# Editing a minibinder against a CBS domain-containing protein

The target is a CBS domain-containing protein from unclassified Candidatus Tectomicrobia.

Target sequence: MLVGEACRSFTPQTETASLDSSIEELVEAVARDRGTRYLHIVDKDGRLLGIVGVRELMRVMGSQHINRNIRVALAYARAQTARDIMQQPVSVRVDETVEKALEVAVKSWLEDLPVTDAEGRVVGYLDCFEIMKNLSK

Starting binder: MSRRERRRRRLRREFLEILREYMEDLDDFYEVIKRSDDPFLVRIADRLYEKAMRSLYDSIEEVERRLR

Predicted structure:
Amino acid sequence: MLVGEACRSFTPQTETASLDSSIEELVEAVARDRGTRYLHIVDKDGRLLGIVGVRELMRVMGSQHINRNIRVALAYARAQTARDIMQQPVSVRVDETVEKALEVAVKSWLEDLPVTDAEGRVVGYLDCFEIMKNLSK
Amino acid sequence: MSRRERRRRRLRREFLEILREYMEDLDDFYEVIKRSDDPFLVRIADRLYEKAMRSLYDSIEEVERRLR
């Protein structure tokens, strides 16, 4: 099975963000939509710069003294934007195999992988379910 | 069992360890957030935690089943 066949399509308005997106904006975006677990951080051309998932968000929310306001808690953690908390931009292409994608994820200690075209533009993502479901044959 | 099959089993076990570590991190962060006296913060954390943990747990069970 190819990555392009197994990956999830995404909606840019709800599944991408910029380097300068505030952590509050990221938290609200992920929390609002039941389907959205990860945001792809992209440049103006749609090229992948990083990813922000639930672990990155909860780490910031719990990294220091939690107080009654999420904005104040995030300021105390000194992280302000996606740039400050995002994971490295490791990805796989649509024409690679899901087995290769697992090798990349294991080597990079990542639980999810952005999927790109040949130019590095984000076209989808593989979550841990898709990787594991397609390993056995 | 072939060399290819042994390598695949090793990779699956390593990936399970990554998933378990992710879940442990979420549990730790969630416990800290739940000690907050902020119902809004806790409500957001509940949503994030539930989303991630359901998916991870199902994945771990599936991989463990296939390793047998």

All structures and binding outcomes here come from prediction rather than measurement.

## Design 1

Binder Leu19 touches target Cys128, Ser55 grazes Arg37 and Phe129, and Val63 meets Met132. Is L19F+S55R+V63I predicted to bind more tightly than the starting design, the first incumbent?

No; predicted binding is weaker. Phe19 adds target Glu111, and Ile63 keeps Met132. Binder Arg55 pairs with Asp127 but lies near the positive Arg37, which may offset the gain.

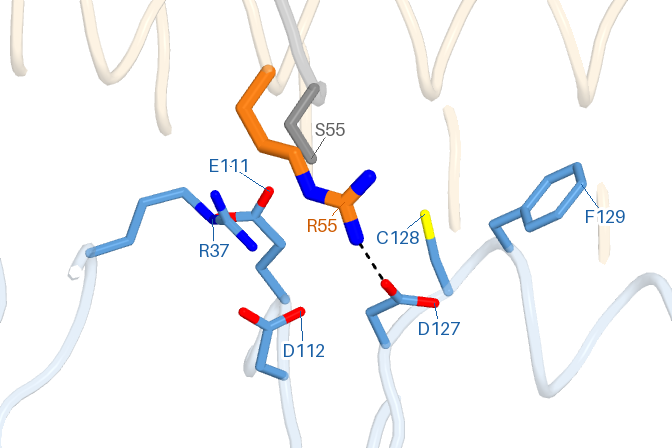
S55R near target Arg37 and Asp127, with the old side chain gray, the new one orange and target residues blue. The close-ups each come from a single predicted structure, whose polar contacts are dashed; some don't hold up in repeat predictions, and the text doesn't count them.

## Design 2

On the binder's first helix, Glu14 touches target Val106, Phe15 fills a hydrophobic patch including Val106, Cys128 and Met132, and Ile18 meets Val106 and Trp109. Does E14W+F15L+I18Y strengthen or weaken the modelled complex?

It weakens it. Trp14 keeps Val106 and Tyr18 hydrogen-bonds to the target backbone, but Leu15 only skims the patch, probably underfilling it.

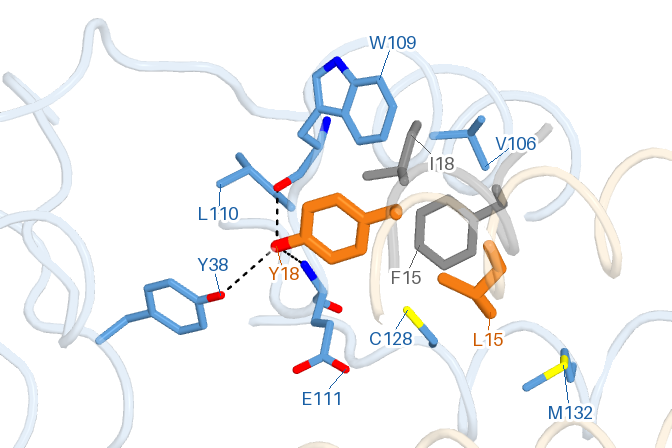
F15L and I18Y beside target Val106, Trp109 and Cys128.

## Design 3

Binder Ser36, in the loop, has no lasting contact. On the second helix, Leu48 nestles among target Val30, Ala31, Val54, Met58 and Met61, and Arg66 touches Ser136. Can S36P+L48M+R66L out-bind the incumbent in prediction?

No, it falls short. Met48 gains target Leu57 but loses Val30 and Met61, perhaps a poorer fit. Leu66 shifts to Lys133, and Pro36 stays clear.

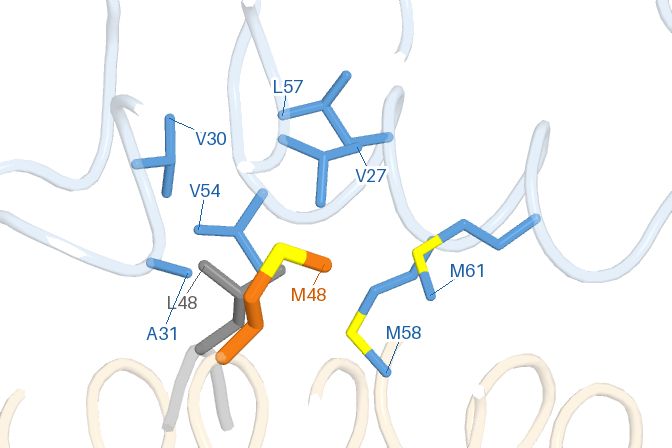
L48M among target Val30, Leu57 and Met61.

## Design 4

Binder Leu19 touches target Cys128, loop residue Asp37 has no steady partner, and Ser59 contacts Phe129 and hydrogen-bonds to its backbone. Is L19I+D37T+S59R a predicted improvement or regression?

An improvement, and the new incumbent. Ile19 and Arg59 both rest against target Phe129, and Arg59 pairs with Asp127 despite the nearby Arg37. Thr37 remains unengaged. Better burial of the Phe129 ring may explain the gain.

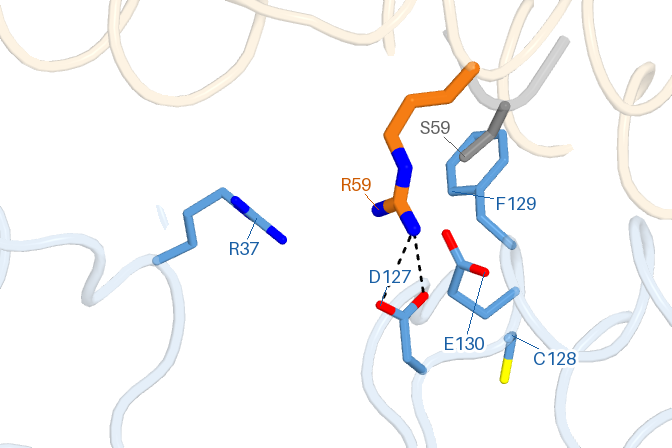
S59R beside target Arg37, Asp127 and Phe129.

## Design 5

Binder Leu11 touches target Leu102, Glu103 and Met132, Ile19 meets Phe129, and Asp25 forms a salt bridge with Arg55. Does L11F+I19L+D25E make the modelled binder stick better?

No, predicted binding is far worse, and the binder cannot be placed reliably. Leu19 worked in the starting design and Glu25 keeps its charge, so crowding by Phe11 is a plausible suspect.

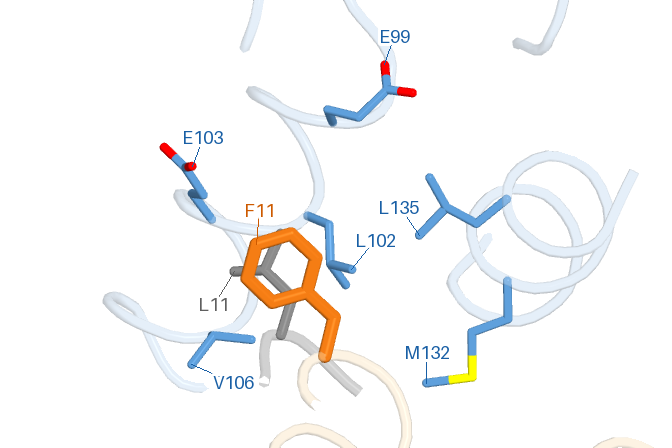
L11F with target Leu102, Glu103 and Met132.

## Design 6

Binder Leu11, Ile19 and Leu48 lie against target Leu102, Phe129 and the pocket around Met58, respectively. Is L11I+I19T+L48V a help, a hindrance or neither for predicted binding?

A hindrance. Thr19 hydrogen-bonds to target Trp109, but Ile11 loses Leu102 and the shorter Val48 loses Val30 and Met61. Thinner hydrophobic packing is the likely cost.

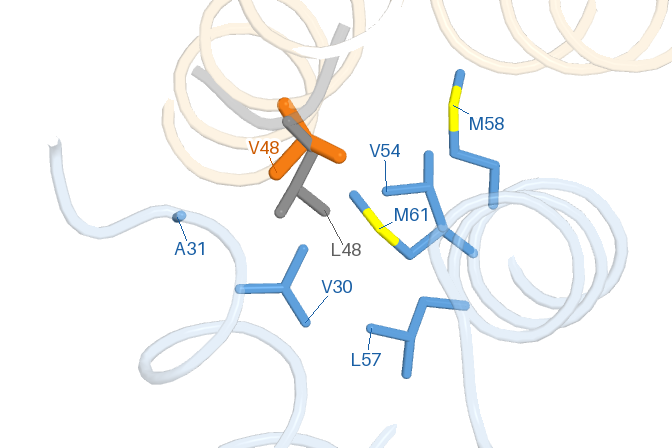
L48V among target Val30, Met58 and Met61.

## Design 7

Binder Arg12 hydrogen-bonds to the backbone of target Met132 and Leu135, while Arg59 touches Phe129 and pairs with Asp127 near Arg37. Is R12Y+R59L expected to bind more tightly than the incumbent?

Yes, and it takes over. Tyr12 leans on target Met132, and Leu59 keeps Phe129 without bringing a charge near Arg37. Nonpolar contact apparently suits this surface enough to repay the lost polar bonds.

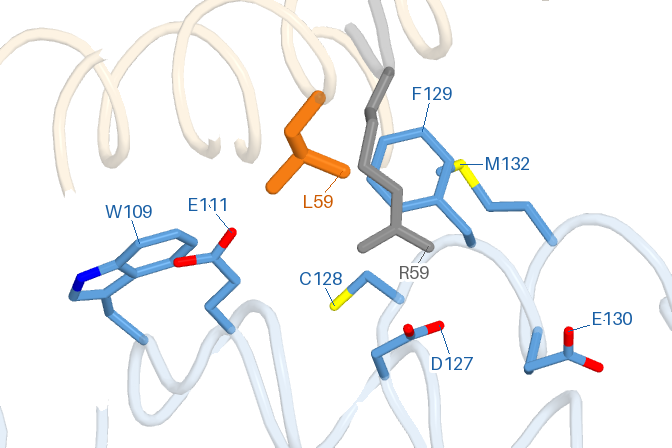
R59L near target Asp127 and Phe129.

## Design 8

Binder Phe15 touches target Val106 and Cys128, Asp25 pairs with Arg55, and Ala52 meets Val54. Does F15M+D25E+A52G strengthen or weaken the predicted complex?

It weakens it. Met15 keeps the same partners, Glu25 moves its salt bridge to target Arg59, and Gly52 hardly reaches Val54. Losing the ring and the methyl group may loosen packing, and glycine tends to destabilize helices.

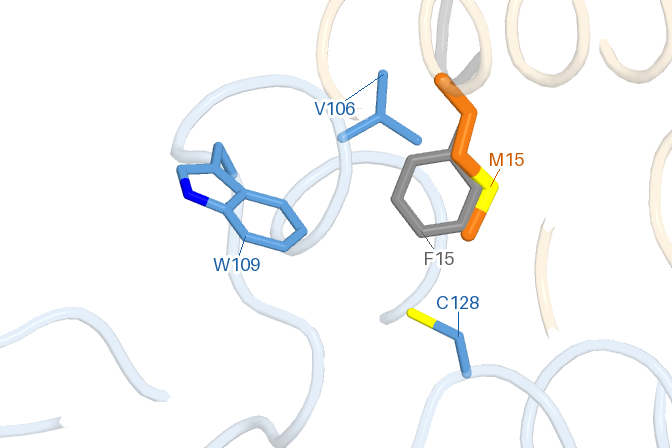
F15M beside target Val106 and Cys128.

## Design 9

Binder Arg8 touches target Leu135 and hydrogen-bonds to the Ser136 backbone. Lys51 bonds to the backbone of target Val30, Asp33 and Thr36. Can R8M+K51G out-bind the incumbent in the model?

No, it does worse. Met8 touches target Met132 and Leu135, while Gly51 merely brushes Gly35. Both positions lose their hydrogen bonds, a likely reason.

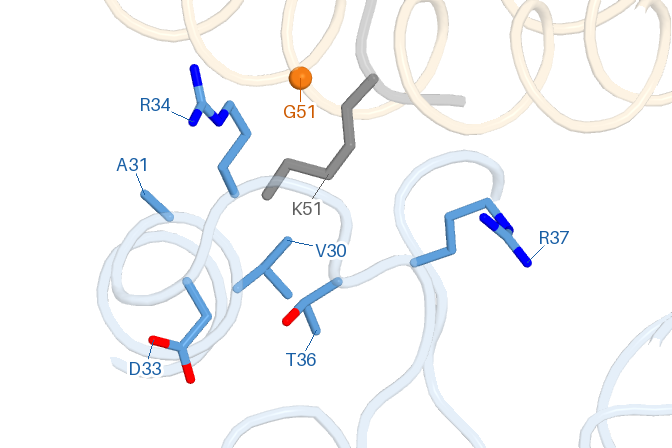
K51G near target Val30, Asp33 and Thr36.

## Design 10

Binder Leu11 contacts target Leu102, Glu103 and Val106, Tyr22 lies along Arg55 and bonds to its backbone, and Ser36 is unengaged. Is L11R+Y22L+S36T a computed improvement or regression?

A large regression, with no dependable bound arrangement. Arg11 would bring charge to a largely hydrophobic spot, and Leu22 lacks tyrosine's hydroxyl; either could contribute.

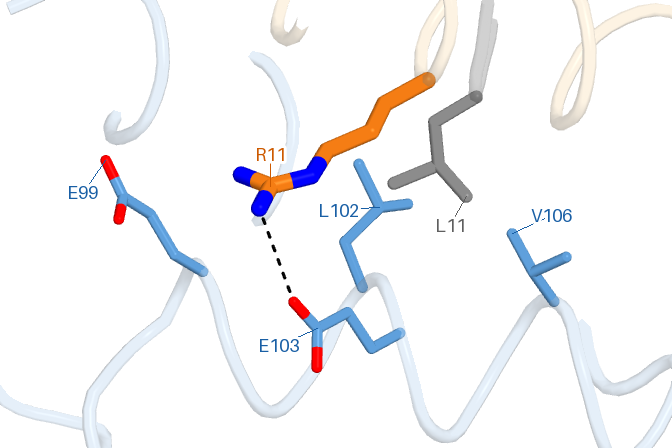
L11R with target Leu102, Glu103 and Val106.

## Design 11

Binder Asp38 has no steady contact, Lys51 bonds to the target backbone at Val30, Asp33 and Thr36, and Ser55 hydrogen-bonds to Arg37 and Glu111. Does D38E+K51R+S55A improve predicted binding?

No, it makes it much worse. Arg51 retains only the bond to target Val30, Ala55 touches Arg37 without hydrogen bonding, and Glu38 stays clear. These conservative-looking swaps probably dismantle a useful polar network.

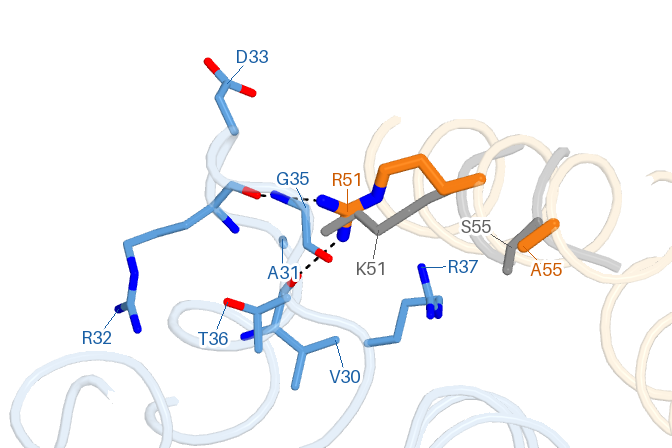
K51R and S55A near target Val30, Thr36 and Arg37.

## Design 12

Binder Arg8, Tyr22 and Arg66 hydrogen-bond to the backbone of target Ser136, Arg55 and Met132, respectively. What is the predicted verdict on R8Y+Y22R+R66Q: help, hindrance or neither?

A severe hindrance. Tyr8 keeps only target Leu135, and Gln66 moves to Phe129. Arg22 bonds to Tyr38, Trp109 and Glu111 but sits near the like-charged Arg55. The lost backbone bonds may matter, though no edit is isolated.

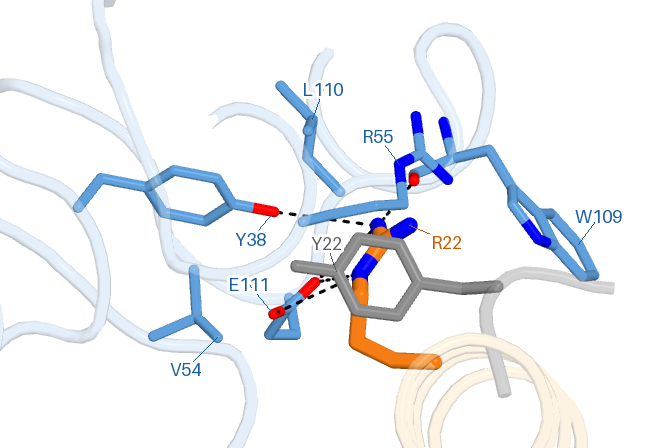
Y22R among target Tyr38, Arg55 and Glu111.

## Design 13

Binder Phe29 lies across target Arg55, Met58 and Arg59, Asp58 grazes Phe129, and Glu61 has no steady partner. Does F29N+D58R+E61R bind more tightly than the incumbent in prediction?

Yes, and it replaces the incumbent. Asn29 keeps target Met58 and Arg59, binder Arg58 settles against Phe129, and Arg61 stays unengaged. Binder Asp25 switches its salt bridge to Arg59. Extra cover for Phe129 may help, but the contacts do not clearly explain the gain.

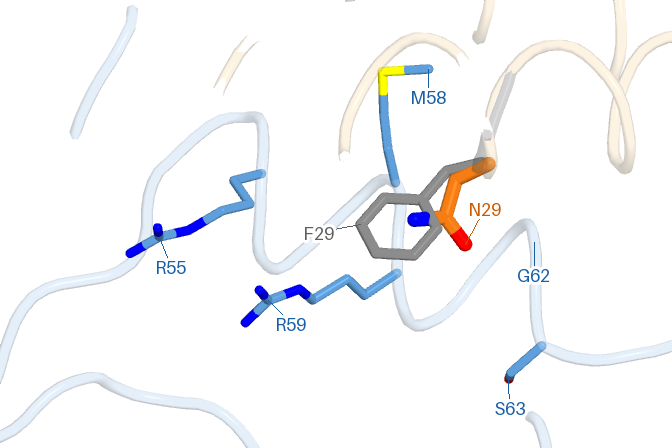
F29N beside target Arg55, Met58 and Arg59.

## Design 14

Binder Tyr22 touches target Arg55 and Trp109, while Val63 and Arg66 both meet Met132. Does Y22R+V63A+R66Q strengthen or weaken the computed complex?

It does neither, so the incumbent stays. Arg22 bonds to target Tyr38 and Trp109, Ala63 nearly loses Met132, and Gln66 bonds to Met132 and Ser136. Since Y22R and R66Q are tolerated here, suspicion for Design 12 shifts toward R8Y, although the backgrounds differ.

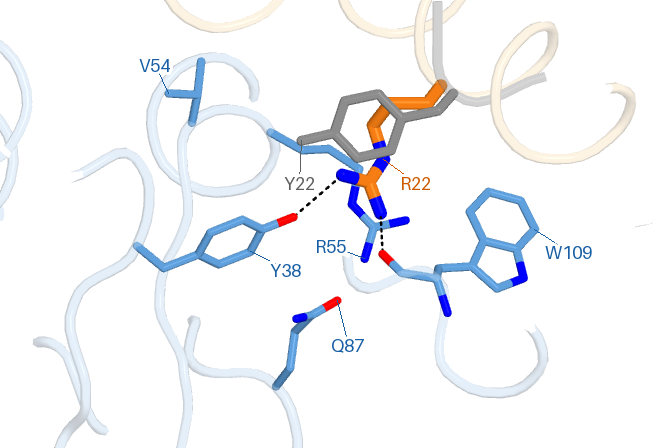
Y22R near target Tyr38, Arg55 and Trp109.

## Design 15

Binder Phe15 touches target Val106 and Cys128, Lys51 bonds to the Val30 backbone, and Ala52 meets Val54. Can F15D+K51L+A52V be expected to out-bind the incumbent?

No, it falls far short, and its placement is uncertain. Asp15 would bury a charge, Leu51 cannot make lysine's hydrogen bond, and Val52 may crowd the target. Any could be responsible.

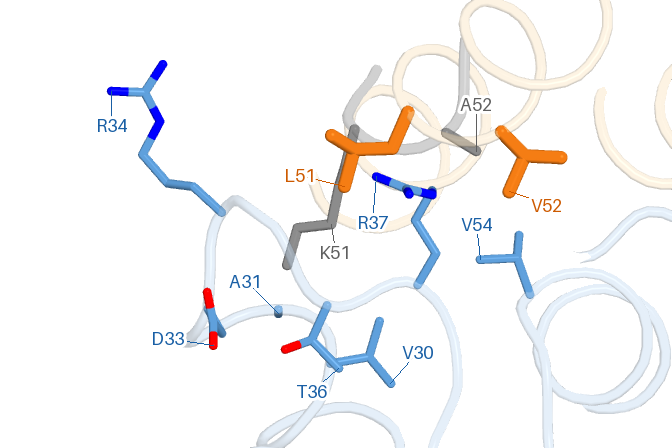
K51L and A52V near target Val30, Arg37 and Val54.

## Design 16

Binder Leu11 contacts target Leu102, Glu103 and Val106, Leu48 touches Val30, Ala31 and Met58, and Tyr49 also meets Met58. Is L11M+L48F+Y49S a predicted improvement or regression?

Neither; it performs on par, and the incumbent stays. Met11 keeps leucine's partners. Phe48 additionally reaches target Val27, Val54, Leu57 and Met61, while Ser49 lets go of Met58. Gain and loss may cancel.

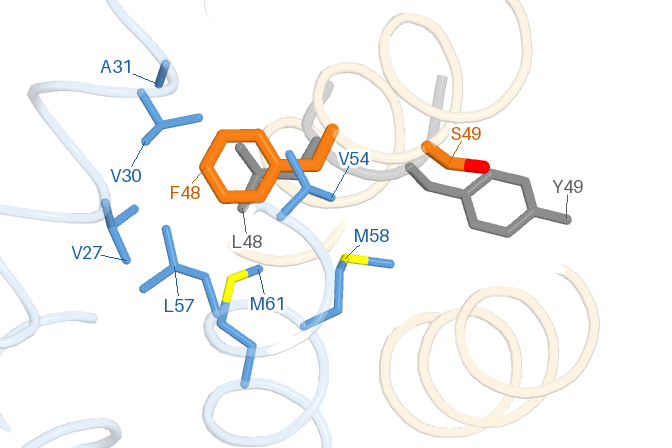
L48F and Y49S among target Val27, Met58 and Met61.

## What this target wants

Design 13 is the overall best, with a confidently modelled interface and far better predicted binding than the start. It carries R12Y+L19I+F29N+D37T+D58R+S59L+E61R.

Final binder: MSRRERRRRRLYREFLEIIREYMEDLDDNYEVIKRSTDPFLVRIADRLYEKAMRSLYRLIREVERRLR

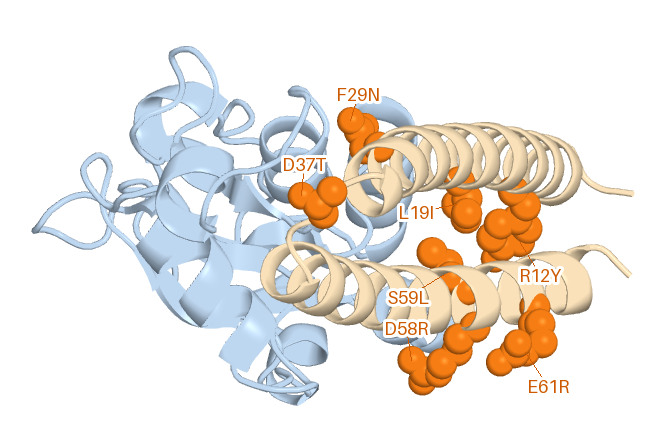
The whole final complex, target pale blue and binder pale orange, with side chains that differ from the start as orange spheres.

Because edits came in groups, advice on single positions is inferred. The predictions favor hydrophobic side chains along both binder helices: leucine or methionine at 11 and phenylalanine at 15 against target Val106, leucine or phenylalanine at 48 near Val30 and Met58, and alanine at 52 against Val54. They also favor covering target Phe129 and Met132 with binder Tyr12, Arg58 and Leu59, and keeping Ile19 beside target Trp109.

Around these patches, they favor retaining the hydrogen bonds of binder Arg8, Lys51 and Ser55, whose every replacement comes in a weaker-ranked design. Positions 22 and 29 appear more tolerant. The predictions argue against charge at 11 or 15, a ring at 11, shrinking 15 or 48, and glycine at 51 or 52.